A nanobody against a Thalassolituus adenylyltransferase

The surface covered by this nanobody consisted of one face of a helix, a neighbouring strand and nearby loops. It belonged to glutamate-ammonia-ligase adenylyltransferase from Thalassolituus, possibly a single domain of the enzyme. All structures and binding effects described here came from computation, not laboratory measurement.

Target: MDKFTRNYLIVLSSLLLIGLVWYFYESPEVAKLNSALSNNAEVAAYPYRFRVFKVENGVATMGTPRSPAFAASQALVLLFPELKGVPVGAPEMFAAQQRMAEIQSKAGSIVMGFDAVSSVKWQLDEGWLRSNGVNPELL

Starting nanobody: QVQLVESGGGLVQAGGSLRLSCAASGINFRLVTMAWYRQDPGKQRALVARITSIGIIKYDDSVKGRFTISRDNAKNTVHLQMNSLKPEDTAVYYCNAQDFYPDENYWGQGTQVTVSS

Predicted structure:
């Protein structure tokens, strides 16, 4: 391989690496908040990773697996396959909904403990839905 | 139906104290963030104090060391102990509950606090 071809490949590889770094970039502020969530044993152990997507003007946007368009019971079946076929009114479904609410409340509280965060906004995690075979455009 | 009912407002001389209370019903109180806001005429409501479900507290700088927020999950109540009151503390004070499913804010009717010089 001649010197020109090698130098061209080095430049292309460097541009690809820069692009990958930029694509995966997470601001230091967001990284700090998500580290705090990962350091809480209960939040970290929960199958859905509650995390901060962005912080803008003191508002932290956080992901949630549920919304008015995608009910908690539907999300729970994706997170806990043993709940498939369990009625919404069943004790084990109700207990699972309460546990999700407890973990989500704790995650929001941890994030609101930081000076940079004045409030939390909850947003349906469309990327998580797609990774579980749910098309969020069809909701 | 969610209800927030404030009490404890009134007229007090400068240097005095008041204790505001807010009784909540129709929400899962232990999981929501509770707060006190104040509203001056012609202005937006401003945060005075906030307490999260796990007990993390924030105060507006103007009230630090004078006001204390607390919550009683057994009675579904939040309190604001207001000490060393100043005439500039005069406002309508609102109890607030922030829920997350759906992402909603609930408000009480407000209670007037008036501090005379």
């Amino acid at each position: 391989m001649d010197k020109f071809t090698r130098n061209y490949l080095i430049v292309l590889s460097s541009l690809l690496l820069i692009g990958l770094v930029w694509y995966f970039y997470e601001s230091p502020e967001v990284a700090k908040l998500n580290s705090a969530l990962s350091n809480n044993a209960e939040v970290a152990a929960y199958p859905y990773r509650f995390r901060v997507f962005k912080v803008e003007n003191g508002v932290a946007t956080m992901g949630t697996p549920r919304s008015p368009a995608f009910a908690a019971s539907q999300a729970l079946v994706l997170l806990f396959p043993e709940l498939k076929g369990v009625p919404v009114g069943a004790p084990e479904m109700f207990a699972a909904q309460q546990r999700m609410a407890e973990i989500q409340s704790k995650a929001g509280s941890i994030v609101m403990g930081f000076d940079a965060v004045s409030s939390v906004k909850w947003q349906l995690d469309e990327g998580w839905l797609r990774s579980n075979g749910v098309n969020p455009e069809l909701l | 139906q969610v209800q927030l009912v404030e009490s404890g407002g009134g007229l007090v001389q400068a240097g005095g104290s008041l204790r505001l209370s807010c009784a909540a019903s129709g929400i899962n109180f232990r999981l929501v963030t509770m707060a006190w806001y104040r509203q001056d005429p012609g202005k937006q409501r401003a945060l005075v104090a906030r307490i999260t479900s796990i007990g993390i507290i924030k105060y507006d700088d103007s009230v630090k060391g004078r006001f204390t927020i607390s919550r009683d999950n057994a009675k579904n109540t939040v309190h604001l102990q207001m000490n060393s009151l100043k005439p500039e503390d005069t406002a309508v004070y609102y109890c607030n509950a922030q829920d997350f499913y759906p992402d909603e804010n609930y408000w009480g009717q407000g209670t007037q606090v008036t501090v005379s010089s």

Residues are numbered sequentially along each chain, not by an antibody scheme. The binder's first two binding loops, CDR1 and CDR2, lay along the target's helix from Ala101 to Gly113, while CDR3 reached the target's Arg66 and Trp122. Each variant was built on the best design so far, the current lead, and every mutation was in the binder.

Following Thr33Phe and Phe100His, predicted affinity increased over the starting design. Thr33 had touched only the target's Met112, whereas the larger Phe33 also covered Gly108 and Ser109. His100 kept a ring against the target's Trp122 and added hydrogen bonds to that residue and, through its backbone, to Gln104. Either mutation could have helped, and both were carried forward.

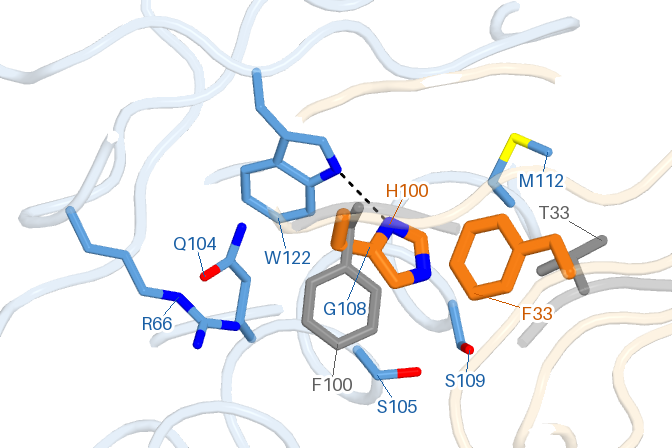
Phe100His and Thr33Phe near the target's Gln104, Ser109, Met112 and Trp122, with old side chains gray, new ones orange and target residues blue. Dashes in these pictures mark polar contacts in a single prediction; a bond that most other predictions lack is treated as absent in the text.

With Arg50Lys, Ile56Pro and Asp103Ser, modelled binding came out about equal to the current lead, which stayed. Lys50 lost a hydrogen bond to the target's Ser118 backbone, and Ser103 lost one to the Trp122 backbone. Pro56 traded the target's Ser109 for Met112 and Gly113, which may have compensated.

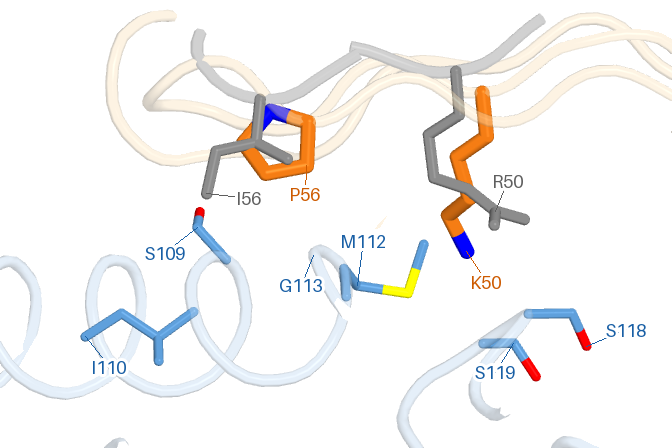
Ile56Pro and Arg50Lys beside the target's Ser109, Met112, Gly113 and Ser118.

Carrying Leu31Val, Thr52Asn and Tyr101Leu, the binder formed a weaker predicted interaction than the current lead. Val31 preserved leucine's contacts. However, Asn52 lost threonine's hydrogen bond to the target's Ser109, and Leu101, lacking a hydroxyl, lost tyrosine's bond to the Ser67 backbone. Those losses may have contributed to rejection.

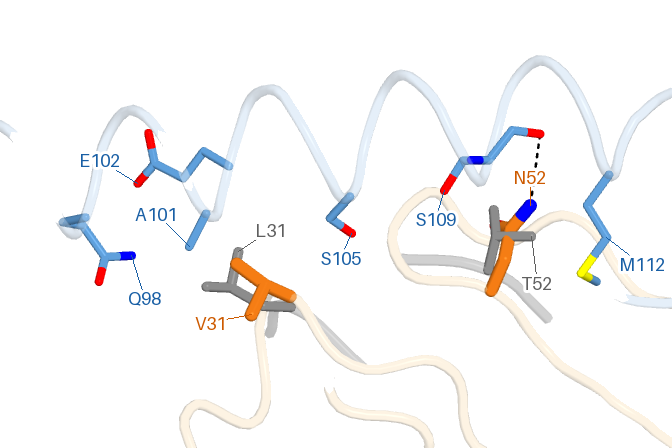
Leu31Val and Thr52Asn near the target's Ala101, Glu102, Ser105 and Ser109.

Upon Asn28His, Leu31Met and Gln98Asn, the complex was predicted to form as readily as before, and the current lead was retained. Position 28 had hardly reached the target anyway. Met31 still rested against the target's Ala101 and Glu102, and Asn98, a shorter amide, kept the hydrogen bond to its Val120 backbone.

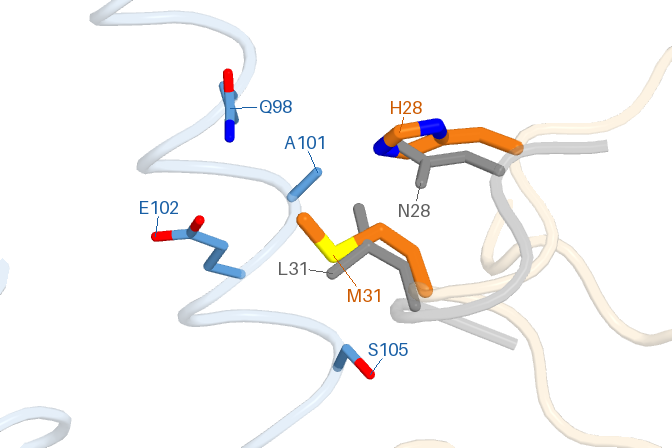
Leu31Met and Asn28His near the target's Gln98, Ala101 and Glu102.

Swapping in Arg50Tyr, His100Asn and Asp103Asn left a weaker binder in the model, so the mutations were dropped. Tyr50 exchanged a hydrogen bond to the target's Ser118 backbone for one to Met112. Asn100 found new polar partners, but neither it nor Asn103 retained a hydrogen bond to the target's Trp122. Loosening that grip was one plausible cost.

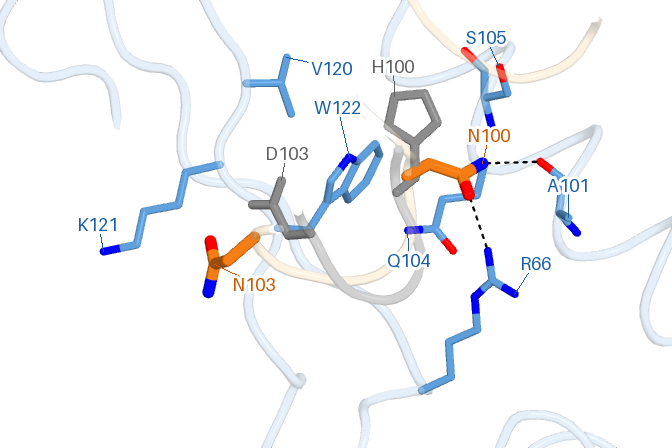
His100Asn and Asp103Asn around the target's Arg66, Gln104 and Trp122.

Following His100Phe and Asp103Tyr, computed affinity fell far below that of the current lead. Both rings lay against the target's Trp122, but the hydrogen bonds these positions had made to Trp122 and Gln104 disappeared. Added aromatic surface apparently could not replace those polar contacts.

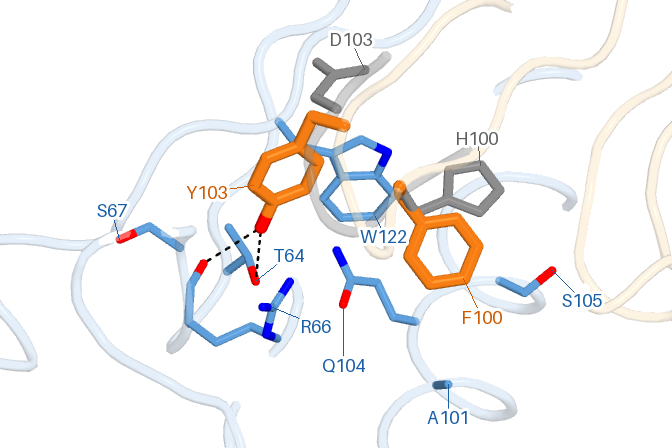
His100Phe and Asp103Tyr around the target's Gln104, Ser105 and Trp122.

With Arg30Lys and Tyr101Trp, predicted binding came out weaker than for the current lead. Lys30 kept the salt bridge to the target's Glu102 but no longer nestled against it. Trp101 gave up the target's Ser67 while retaining Arg66 and reaching Ala72, Met100, Ala101 and Gln104. These contacts did not clearly explain the decline.

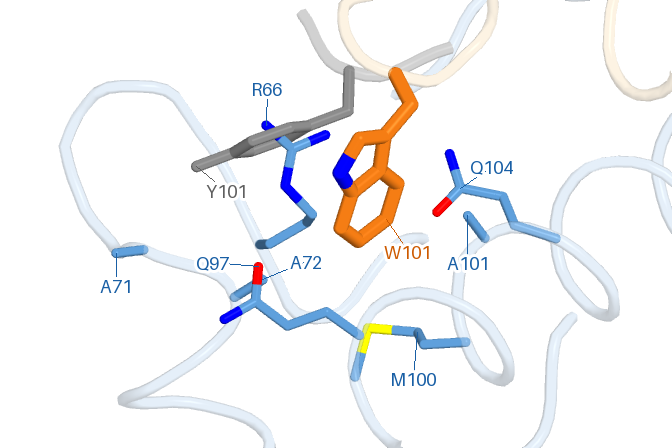
Tyr101Trp among the target's Arg66, Ala72, Met100, Ala101 and Gln104.

Carrying Ser53Asp and Tyr101Val, the binder made a far weaker modelled interaction than the current lead. Asp53 preserved hydrogen bonds to the target's Ser105 and Ser109, although placing a charge there may have carried a desolvation cost. The small Val101 lost the target's Ser67 and touched Ala101 and Gln104 instead, perhaps filling the site poorly.

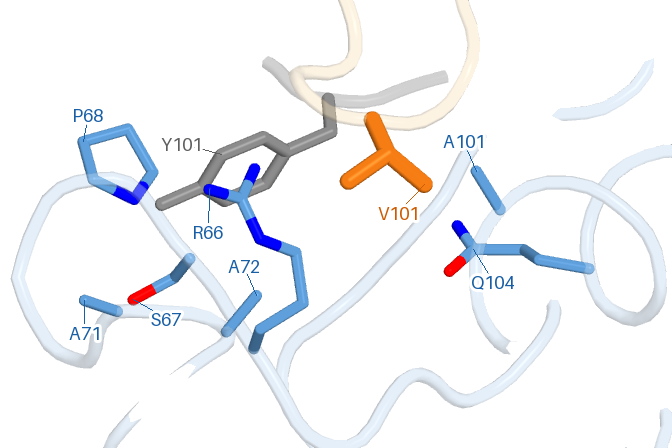
Tyr101Val near the target's Arg66, Ser67, Ala101 and Gln104.

Upon Asn28His, Arg30Ile and His100Leu, the complex was expected to form about as readily as with the current lead, which remained. His28 stayed peripheral, and Ile30 lost the salt bridge to the target's Glu102. Leu100 could not hydrogen-bond through its side chain, but it still touched the target's Trp122, kept its backbone bond to Gln104 and reached Arg66 and Ala101. Neither the salt bridge nor histidine therefore seemed indispensable.

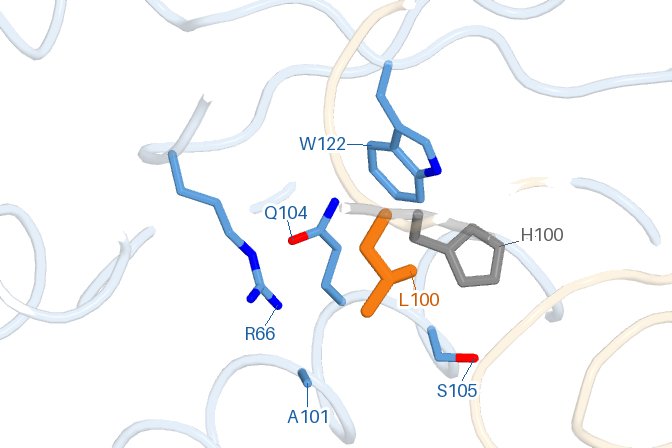
His100Leu among the target's Arg66, Ala101, Gln104 and Trp122.

Swapping in Phe33Asp and Gln98Leu produced a stronger predicted binder, which became the current lead. Asp33 surrendered phenylalanine's contacts with the target's Gly108 and Met112 but hydrogen-bonded to Ser109. Leu98 gave up a bond to the target's Val120 backbone and settled against Met112. The pair may have sorted the chemistry more suitably, with a carboxylate facing serine and a hydrocarbon facing methionine.

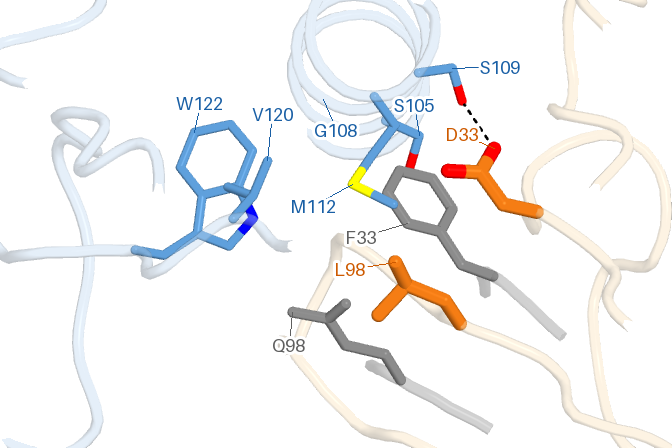
Phe33Asp and Gln98Leu near the target's Ser109, Met112 and Val120.

Following Ile56Thr, Tyr101Trp and Pro102Tyr, predicted affinity rose above that of the current lead, and all three were kept. Thr56 still touched the target's Gly113, and Tyr102, replacing a marginal proline, made no lasting contact. Trp101 retained tyrosine's contacts, reached the target's Ala72 and added a backbone hydrogen bond to Arg66. Nearby, the binder's His100 and Asp103 gained bonds to the target's Trp122, suggesting a better-seated CDR3. Since Tyr101Trp had earlier appeared in a losing variant, its value may have depended on its neighbours.

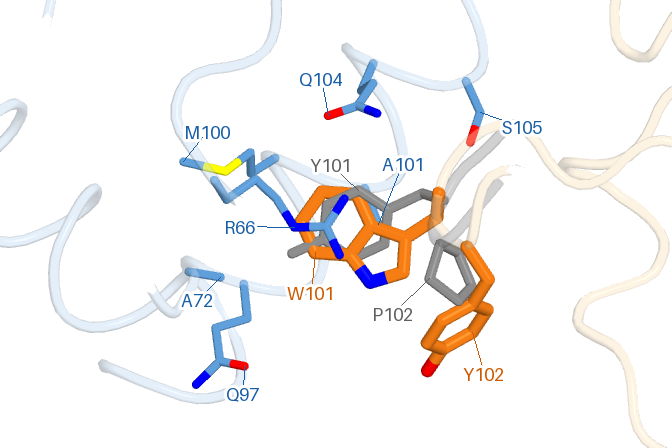
Tyr101Trp and Pro102Tyr near the target's Arg66, Ala72, Met100 and Gln104.

With Arg50Thr, Leu98Tyr and Asp103Glu, computed binding came out far weaker than for the current lead. Thr50 still touched the target's Met112, but Tyr98 left it for Trp122. The longer Glu103 abandoned the target's Trp122 and hydrogen-bonded to Thr64 and Gln104. Keeping the negative charge did not preserve the contact, suggesting that length mattered.

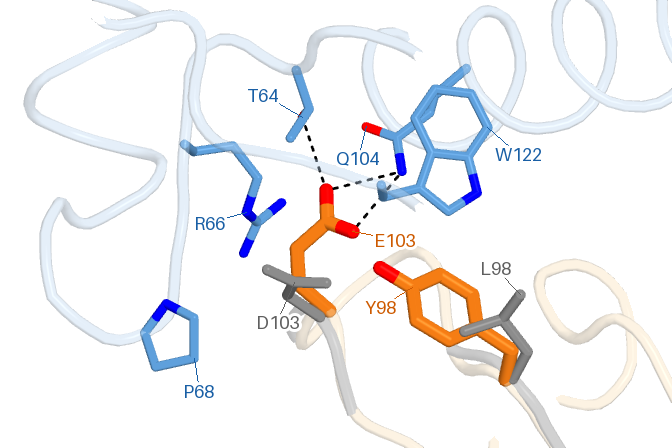
Asp103Glu and Leu98Tyr near the target's Thr64, Gln104 and Trp122, with the old binder laid onto the new pose.

Carrying His100Tyr and Asp103Trp, the binder formed a much weaker predicted interaction than the current lead, and its pose shifted. Both rings touched the target's Trp122, yet these positions lost their hydrogen bonds to Gln104, Ser109 and Trp122, gaining one to Arg66. The binder's Asp33 also left the target's Ser109. The extra bulk probably displaced the binder.

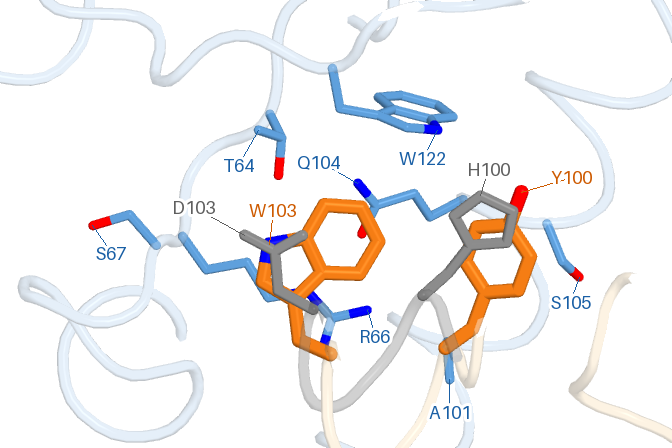
His100Tyr and Asp103Trp near the target's Arg66, Gln104 and Trp122, with the old binder laid onto the new pose.

Upon Asn28Ile, Arg30Lys and Glu104Arg, the modelled complex formed as readily as before, leaving the current lead in place. None of the new side chains held steadily to the target. The salt bridge to the target's Glu102 again appeared dispensable, and the charge reversal at binder position 104 lay outside the interface.

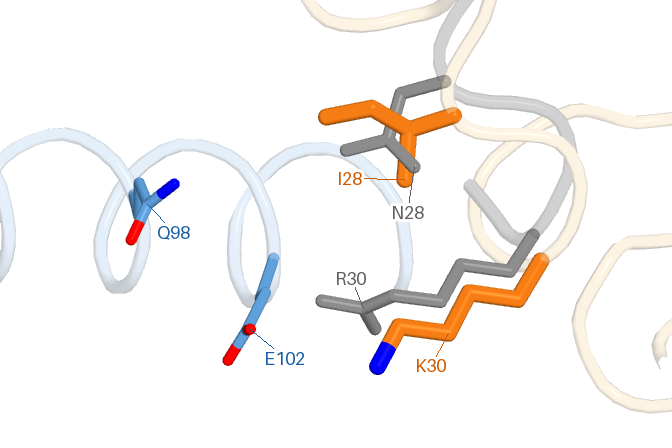
Arg30Lys and Asn28Ile near the target's Gln98 and Glu102.

Swapping in Arg50His and His100Met left a far weaker predicted binder than the current lead, with no reliable placement on the target. Arg50 had rested on the target's Met112, while His100 had bridged its helix and strand through Gln104, Ser109 and Trp122. Flexible methionine may have failed to maintain that bridge, though the new contacts could not be assessed.

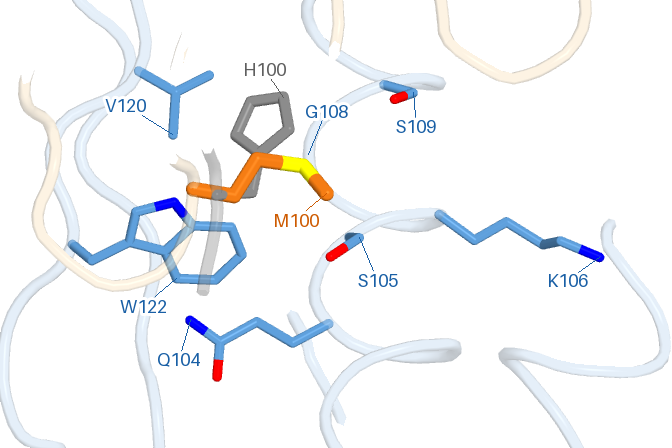
His100Met near the target's Gln104, Ser109 and Trp122, with the variant laid onto the earlier design's pose.

Following Lys58Met, Leu98Ala and Trp101Met, predicted affinity dropped sharply from the current lead, and the binder's position was again uncertain. Lys58 had hydrogen-bonded to the target's backbone at Met112, Phe114 and Val117, which a methionine side chain could not reproduce. The other mutations shrank the side chains facing the target's Met112 and the patch around Arg66. Any of these losses could have contributed.

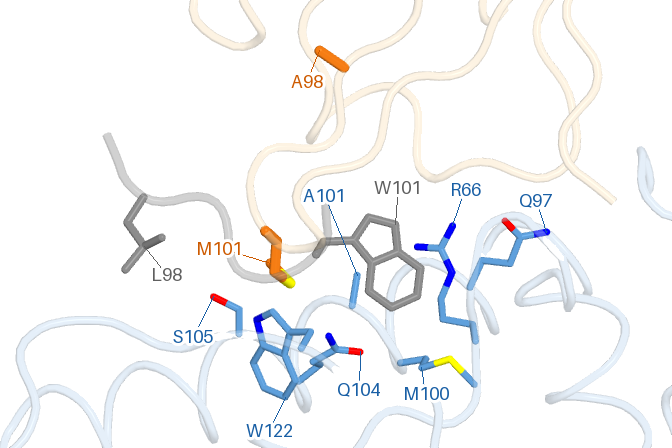
Trp101Met and Leu98Ala near the target's Arg66, Met100, Gln104 and Trp122.

The best design overall carried Thr33Asp, Ile56Thr, Gln98Leu, Phe100His, Tyr101Trp and Pro102Tyr. It had a confidently modelled interface and was predicted to bind far better than the starting nanobody.

Final nanobody: QVQLVESGGGLVQAGGSLRLSCAASGINFRLVDMAWYRQDPGKQRALVARITSIGTIKYDDSVKGRFTISRDNAKNTVHLQMNSLKPEDTAVYYCNALDHWYDENYWGQGTQVTVSS

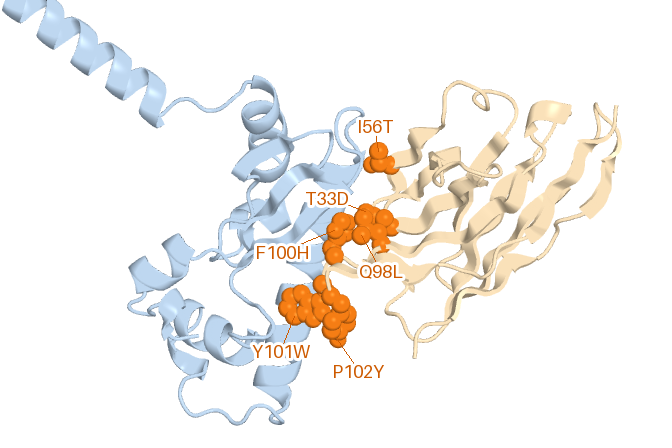
The final complex, with the target pale blue, the binder pale orange and side chains that differ from the start as orange spheres.

Because mutations always came in groups, the lessons for single positions remained inferences. The predictions favored a compact residue at binder position 100, with histidine linking the target's Gln104, Ser109 and Trp122, and a short polar one at 103, preferably aspartate, against Trp122. They favored a large aromatic at binder position 101 for the patch around the target's Arg66 and Met100. Along the helix, the preferred arrangement placed the binder's Asp33 and Ser53 against the target's Ser109, Leu98 and Arg50 against Met112, and Lys58 toward the backbone at the helix end. Binder positions 28, 30 and 104 appeared tolerant. The combinations to avoid were paired aromatic replacements at binder positions 100 and 103, and those that lengthened residue 103 or put a smaller, nonaromatic side chain at 101.